Biochemist: What surface does this nanobody cover on its target, large ribosomal subunit protein bL25 from Vibrio cholerae serotype O1?

The target sequence is: MKFEAVLRTDLGKGASRRLRNTGYFPAIVYGGEAAPVSISLNHDDVMNQMDKPEFYEAIVLVIDGQEVKVKPQDVQRHAYKPKVEHMDFIRI

The starting nanobody is: QVQLQESGGGLVQAGGSLRLSCAASGRTSSIHMTGWYRQAPGKEREFVATIHRSGVLSYADSVKGRFTISRDNAKNTVYLQMNSLKPEDTAVYYCAALGASNLDLASGRNIFAYWGQGTQVTVSS

Here is the predicted structure of the unmutated complex.
């Protein structure tokens, strides 16, 4: 499974709140041989795949037109809404 | 609300070793990731290594196998062990940290919110 990802721009205080209001959420990608990066992902596109076992094995993120193979490492959820707040991905 | 202080830099001959330390103070329990970057004269700051709070490590290709990042949680200190040093490793080395409260503010390829003042490493041929 493959998701389009966008490198986040620094929008200052409240940027992630505004991002989530447009149907996206922030994530970081780390590990391997490259610097960590911060991205945004479409919330519903990701959420719709999170009930599938292959989501937790390997995912392809497309970042700046480059495919990056990753594994979900951690998920931060909203305290009382069915929403993803943030996700950590490890490069594989 | 996190302060970082690097130490351990100096002059060393090619093939030698140095260990850099990055001591953290302030709200250190909130640190999500710590890393080392370096900047040589006339060059852009470049990634060297990171350690995630989970223990996952990352190294730039140019240092993999020669450098080791590690963490001592009791001392709130992250180390960079640098072996088999080369003249091209000469740079100012910076410690950087990303706190849990900074995840919402992280952007692009410059995710770190806190930076030390740097320590000089000079490798003579």

Structural biologist: It covers several strands and neighboring loops. CDR1, CDR2 and part of the framework gather around target Tyr30 through Pro36, while CDR3 reaches target Arg8, Ser16 and Ser38. Numbering is sequential along each chain, not an antibody scheme. All structures and binding changes here are computed, with nothing measured at the bench. Each candidate is compared with its parent, the best design so far.

Biochemist: What happens with His52→Trp + Ser107→Arg?

Structural biologist: In CDR2, His52 hydrogen-bonds to target Tyr30 and Asp88; in CDR3, Ser107 grazes the target's Arg8 loop. The modelled interface deteriorates. Arg107 rests against target Asp10 and Leu11, but binder positions 52 and 32 both lose their hydrogen bonds to target Asp88, which may outweigh that packing.

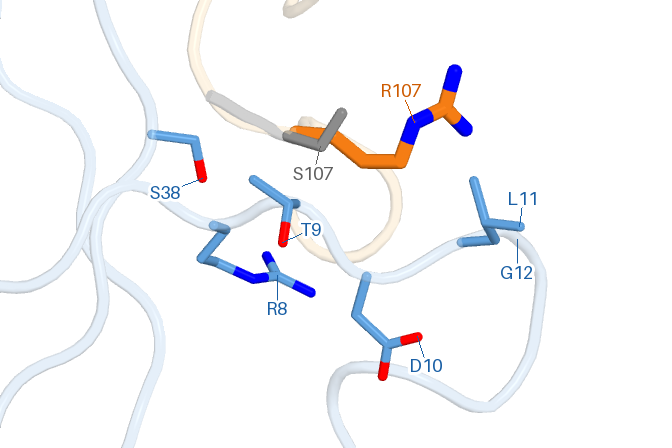
Ser107→Arg near target Arg8, Asp10 and Leu11, with the old side chain gray, the new one orange and target residues blue. In every panel, a dashed line is a polar contact in that particular model; the text counts only contacts that most of the models share.

Biochemist: And His52→Leu + Phe112→Ile?

Structural biologist: His52 has those same bonds, and Phe112 in CDR3 lies against target Pro36. The pair is computed to be strongly unfavorable. No reliable pose emerges, so the loss of histidine's polar groups or phenylalanine's broad ring is only a possible cause.

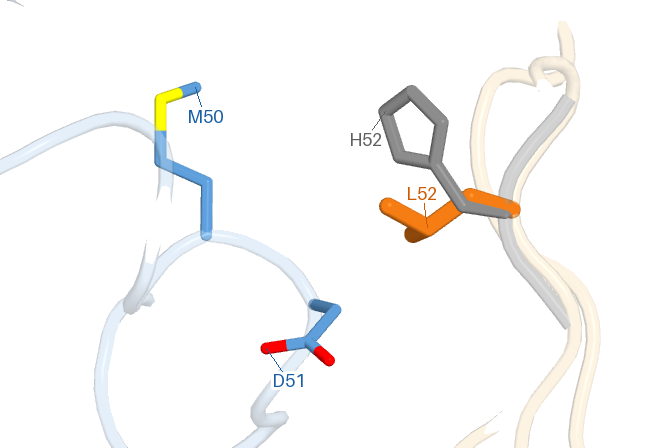
His52→Leu with target Met50 and Asp51, the old binder superimposed on the new pose.

Biochemist: What about Ser58→Asn + Asp104→Tyr?

Structural biologist: Ser58 in CDR2 bonds to the backbone of target Gly31, Gly32 and Ala34, and Asp104 in CDR3 forms a salt bridge with target Arg20. Here the modelled interface deteriorates. Tyr104 trades the bridge for packing, while binder His52 and Tyr59 lose bonds to target Tyr30 and Gly32. The larger Asn58 may unsettle CDR2.

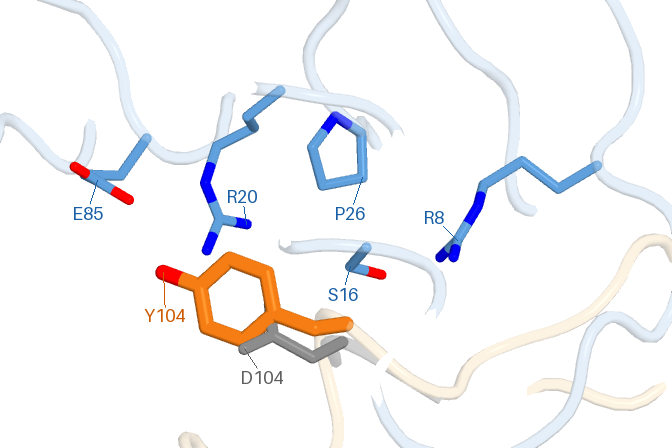
Asp104→Tyr beside target Ser16, Arg20 and Pro26.

Biochemist: How does Ser58→Gln + Gly108→Leu fare?

Structural biologist: Ser58 sits against target Gly31, and Gly108 in CDR3 pairs backbone to backbone with target Arg8 and Ser38. This candidate is computed to be unfavorable. Its placement is too uncertain for contacts to explain why.

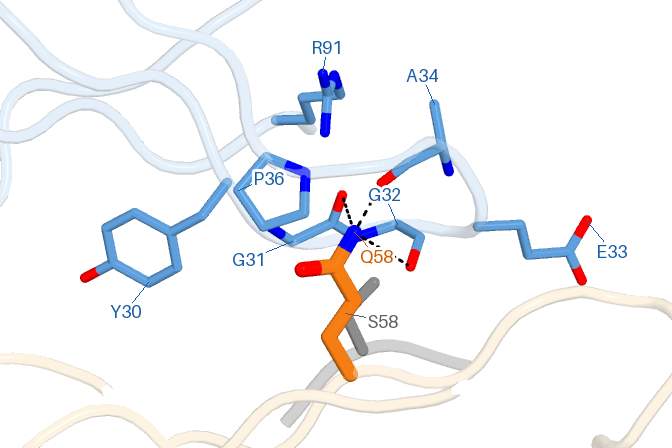
Ser58→Gln near target Gly31, Gly32 and Ala34.

Biochemist: And Met33→Val + Asp104→Asn?

Structural biologist: Met33 in CDR1 leans on target Tyr30 and Pro36, while Asp104 pairs with target Arg20. The modelled interface holds about level. Val33 makes only faint contact, and Asn104 hydrogen-bonds to that arginine, suggesting the negative charge is dispensable. The parent stays.

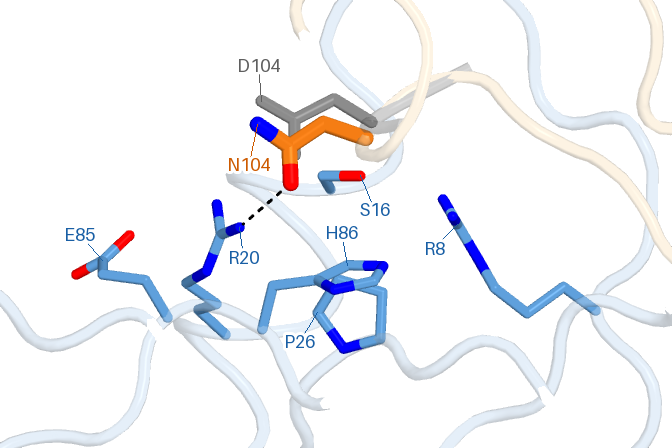
Asp104→Asn beside target Arg8, Ser16 and Arg20.

Biochemist: What comes of Val56→Ile + Asp104→Ala?

Structural biologist: Val56 in CDR2 nestles against target Tyr30 and Ile90; Asp104, besides its salt bridge, bonds through its backbone to target Arg8 and Ser16. The prediction scarcely moves, so neither substitution is kept. Ile56 has the same partners and Ala104 retains the backbone bonds, which probably matter more than the side chain.

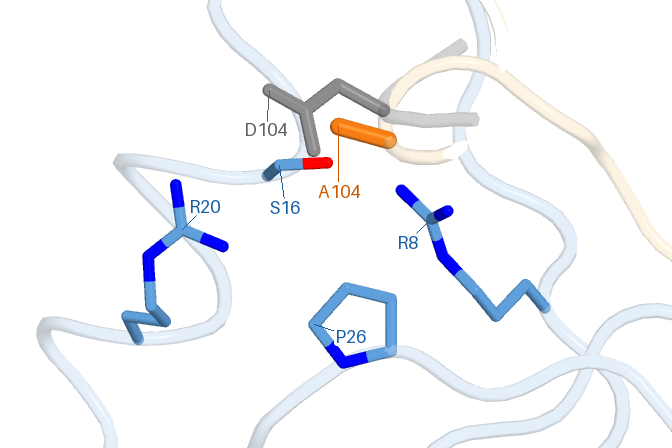
Asp104→Ala with target Arg8, Ser16 and Arg20.

Biochemist: What about Ser54→Asn + Asp104→Glu?

Structural biologist: Ser54 in CDR2 only brushes target Tyr30, and Asp104 bridges to target Arg20. The modelled interface improves slightly, making this the parent. Glu104 preserves aspartate's contacts, and Asn54 hydrogen-bonds to that tyrosine. The amide's longer reach is a plausible reason, though neither substitution is isolated.

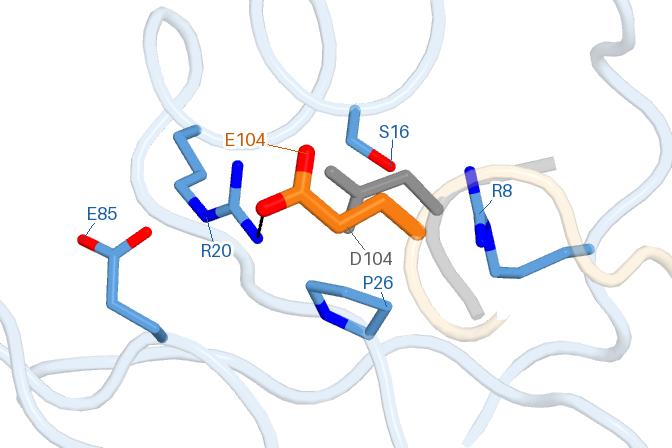
Asp104→Glu near target Arg8, Ser16 and Arg20.

Biochemist: And His52→Lys + Leu105→Gln?

Structural biologist: His52 bonds to target Tyr30 and Asp88, while Leu105 in CDR3 skims the loop around target Gly12. The result is computed to be unfavorable. Gln105 stays loosely engaged. Lys52 gains a salt bridge to target Asp88 but drops the tyrosine bond, and binder His32 loses its bond to that aspartate. Perhaps the charge pair does not repay those losses.

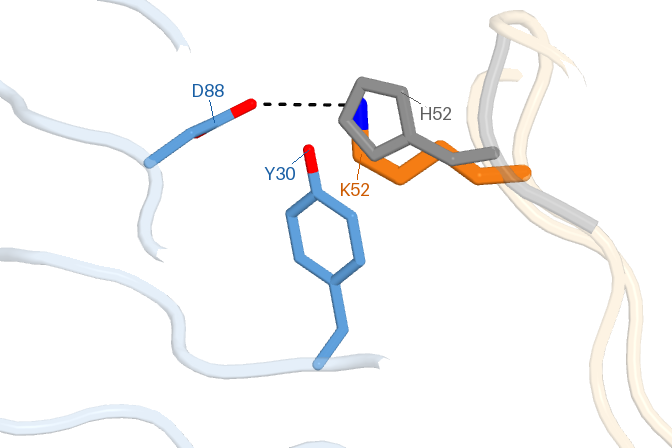
His52→Lys beside target Tyr30 and Asp88.

Biochemist: How about Glu104→Ala + Ser107→Glu?

Structural biologist: Glu104 pairs with target Arg20; Ser107 touches target Leu11 and bonds to the backbone of target Arg8. The candidate is computed to be roughly neutral and is set aside. Ala104 keeps its backbone bond to target Arg8, while Glu107 sits near the like-charged target Asp10. Both positions seem forgiving.

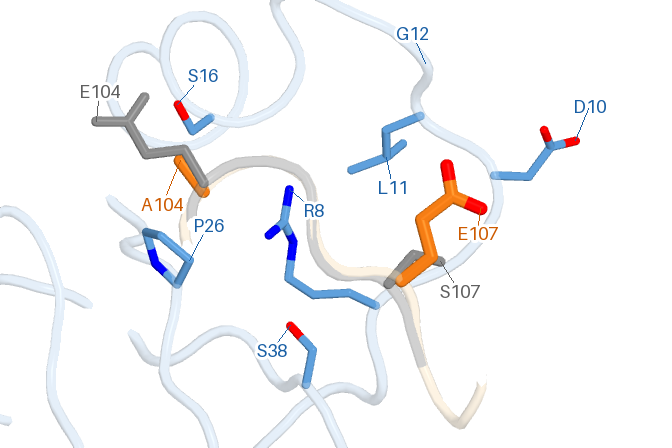
Glu104→Ala + Ser107→Glu near target Arg8, Asp10, Leu11 and Ser16.

Biochemist: What happens with His32→Glu + Gly108→Tyr?

Structural biologist: His32 in CDR1 bonds to target Asp88, and Gly108 holds target Arg8 and Ser38 through backbone alone. The modelled interface improves, and both substitutions carry forward. Glu32 has no stable partner. Tyr108 keeps the backbone pairing and settles against target Leu7, Val37 and Ile63. Covering that hydrophobic patch may outweigh lost polar contacts, including binder Arg109's salt bridge to target Asp64, but Glu32 could also contribute.

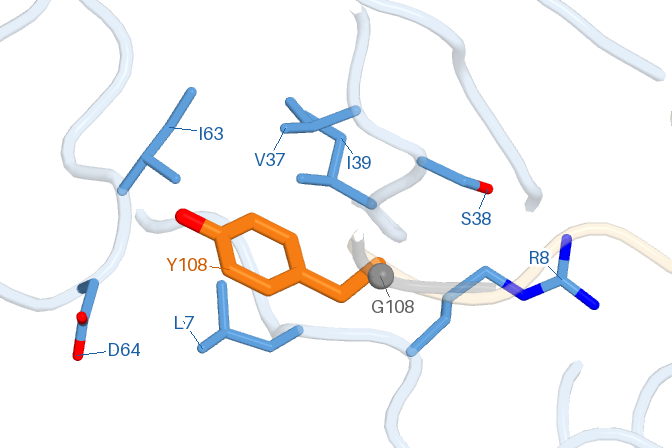
Gly108→Tyr with target Leu7, Val37, Ser38 and Ile63.

Biochemist: And Ser58→Gly + Glu104→Ala?

Structural biologist: In this parent, Ser58 bonds to the backbone of target Gly31, and Glu104 still bridges to target Arg20. The pair is computed to be slightly favorable and becomes the parent. Both interactions vanish, leaving Gly58 in light contact and Ala104 backbone-bonded to target Arg8. The contacts do not explain the gain, though glycine might fit more easily against the target's loop.

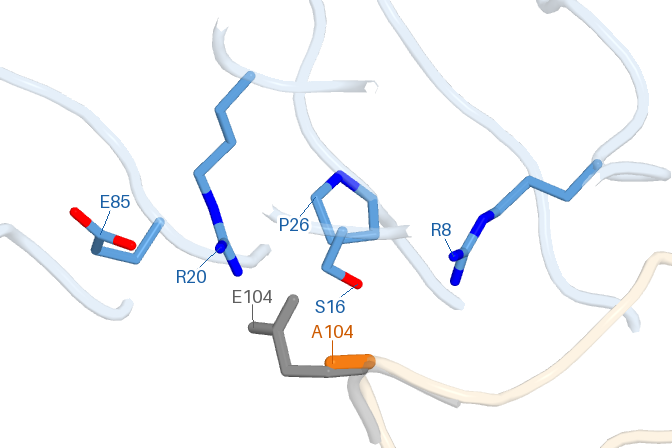
Glu104→Ala beside target Arg8, Ser16 and Arg20.

Biochemist: What does Val56→Thr + Ser107→Glu do?

Structural biologist: Val56 contacts target Tyr30 and Ile90, and Ser107 meets target Leu11. The modelled interface is about as good as before, and the parent stands. Thr56 preserves the packing, probably because it is branched like valine, while Glu107 lies against target Lys13.

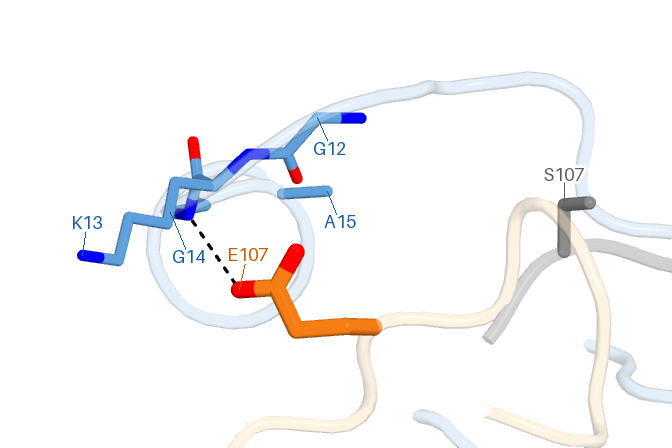
Ser107→Glu near target Gly12 and Lys13, the old binder superimposed on the new pose.

Biochemist: And Ala104→Pro + Arg109→Asn?

Structural biologist: Ala104 has its backbone bond to target Arg8, and Arg109 in CDR3 now hardly reaches target Val37. The computed effect is negligible, so neither is adopted. Pro104 keeps the bond and Asn109 finds no lasting contact, so apparently little of value is lost.

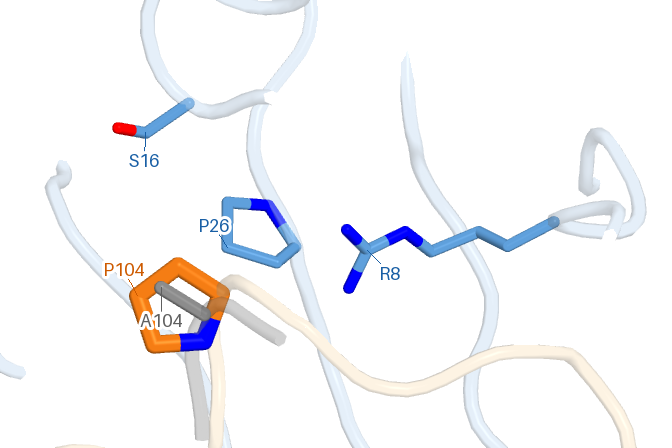
Ala104→Pro with target Arg8, Ser16 and Pro26.

Biochemist: How does Leu105→Asp + Tyr108→Gly fare?

Structural biologist: Leu105 grazes target Arg8, Leu11 and Gly12, while Tyr108 covers target Leu7, Val37, Ile39 and Ile63. The modelled interface stays about even, leaving the parent in place. Gly108 retains the backbone pairing, and Asp105 hydrogen-bonds to target Ser16. New bonds along CDR3 may offset the missing ring, or the ring may matter less than its contacts suggest.

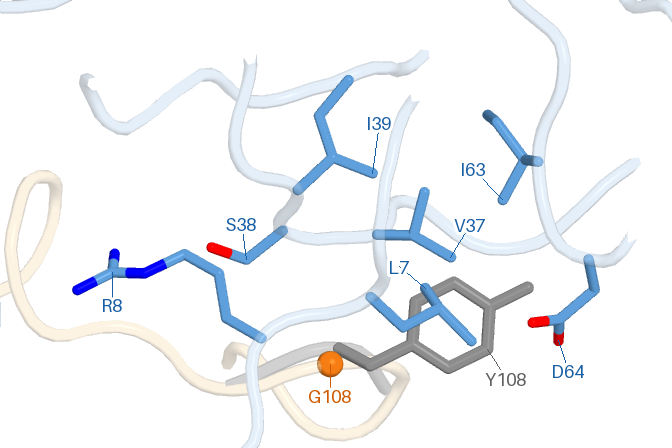
Tyr108→Gly near target Leu7, Val37, Ile39 and Ile63.

Biochemist: What about Met33→Trp + Ala104→Leu?

Structural biologist: Met33 rests on target Tyr30 and Pro36, and Ala104 bonds to target Arg8. Together the substitutions are computed to be unfavorable. Leu104 adds contact with target Ser16, while Trp33 leaves the proline and meets target Ile28, Tyr30 and Asp88. Since binder position 104 accepts varied residues, the bulky indole is the likelier culprit.

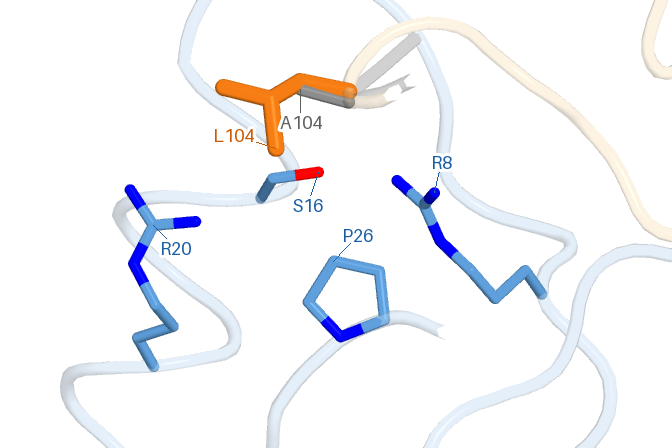
Ala104→Leu beside target Arg8, Ser16 and Arg20.

Biochemist: And His52→Lys + Tyr108→Thr?

Structural biologist: His52 lies against target Tyr30 and bonds to target Asp88; Tyr108 covers the hydrophobic patch. This is computed to be about neutral, and the parent remains. Lys52 forms a salt bridge with the aspartate, Thr108 adds side-chain bonds to the backbone of target Arg8 and Ser38, and binder Arg109 regains target Asp64. These may compensate for reduced packing, and lysine's effect seems to depend on its company.

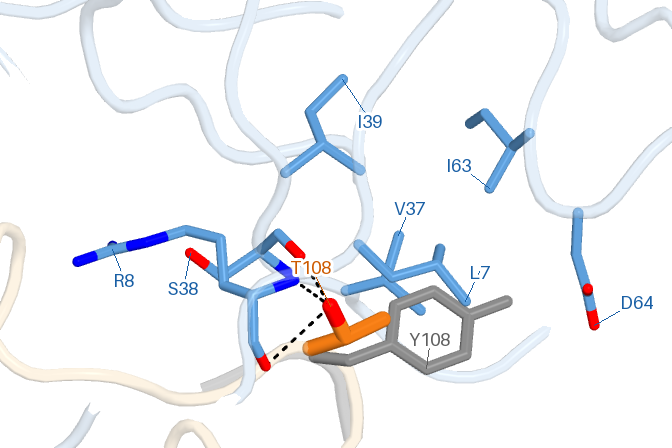
Tyr108→Thr with target Leu7, Arg8 and Ser38.

Biochemist: What comes of Leu57→Gln + Ser107→Asp?

Structural biologist: Leu57 in CDR2 brushes target Gly31 and Gly32, and Ser107 touches target Leu11. The modelled interface shows no real change, so neither carries forward. Both new side chains make only glancing contact, consistent with peripheral roles.

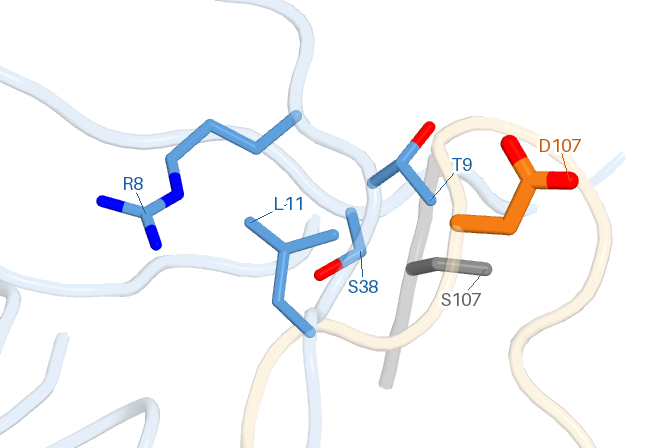
Ser107→Asp near target Arg8, Thr9, Leu11 and Ser38.

Biochemist: How about Asn54→Thr + Arg109→Ile?

Structural biologist: Asn54 hydrogen-bonds to target Tyr30, while Arg109 just skims target Val37. The modelled interface deteriorates sharply. The pose shifts: Thr54 has no steady partner, Ile109 lies along target Leu11 through Lys13, and binder Tyr108 loses its backbone pairing with target Arg8. A lost CDR2 bond and a newly hydrophobic CDR3 residue may together encourage a poorer placement.

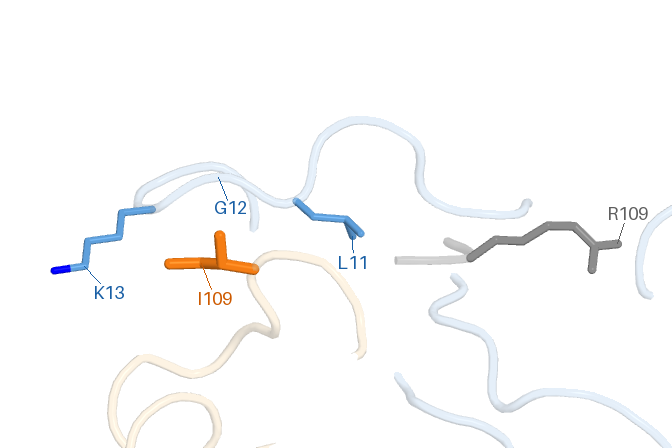
Arg109→Ile with target Leu11, Gly12 and Lys13, the old binder superimposed on the new pose.

Biochemist: And Val56→Ile + Gly58→Ser?

Structural biologist: Val56 sits against target Tyr30 and Ile90, and Gly58 lightly meets target Gly31 and Gly32. The combination is computed to be unfavorable. Ile56 keeps its partners and Ser58 regains its bond to target Gly31, so the contacts offer no clear cause. Isoleucine's tolerance in an earlier candidate hints, without proof, that glycine is preferred at binder position 58.

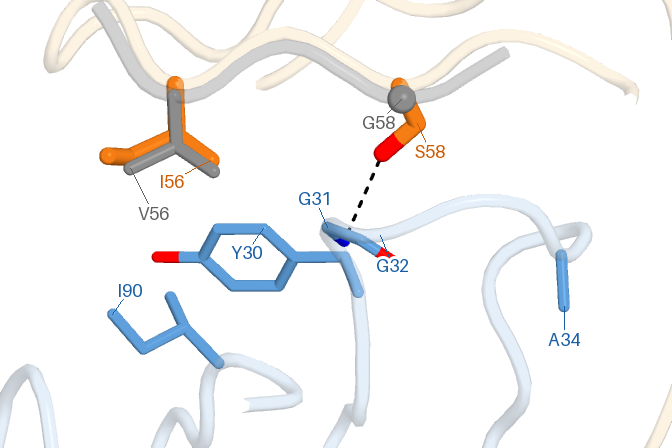
Val56→Ile + Gly58→Ser beside target Tyr30, Gly31, Gly32 and Ile90.

Biochemist: Which design comes out best overall?

Structural biologist: The one carrying His32→Glu + Ser54→Asn + Ser58→Gly + Asp104→Ala + Gly108→Tyr. Its modelled interface improves greatly over the start and is predicted with moderate confidence.

Its sequence is: QVQLQESGGGLVQAGGSLRLSCAASGRTSSIEMTGWYRQAPGKEREFVATIHRNGVLGYADSVKGRFTISRDNAKNTVYLQMNSLKPEDTAVYYCAALGASNLALASYRNIFAYWGQGTQVTVSS

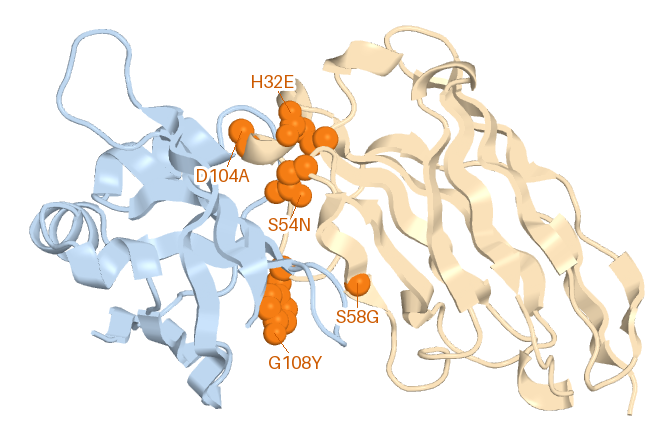
The whole final complex, target pale blue and binder pale orange, with side chains that differ from the start as orange spheres.

Biochemist: So what does this target want from a binder?

Structural biologist: The predictions favor a grip on two areas. In the first, binder Met33, Phe47, Thr50, Ile111 and Phe112 surround target Pro36 with largely nonpolar packing. Nearby, target Tyr30 and Asp88 suit hydrogen-bonding side chains such as binder His52 and Asn54, supported by a small branched residue at 56 and probably glycine at 58.

In the second, the CDR3 backbone pairs with target Arg8 and Ser38. Binder Tyr108 adds cover for the adjacent hydrophobic patch, although glycine or threonine does as well in combinations that gain polar contacts. Binder position 104 needs no charge, and 107 tolerates acidic residues.

Because the substitutions come in pairs, the cautions are tentative. The predictions favor avoiding tryptophan at binder position 33, tryptophan or leucine at 52, and amides at 58, along with combinations like Asn54→Thr + Arg109→Ile that disturb CDR3's backbone pairing.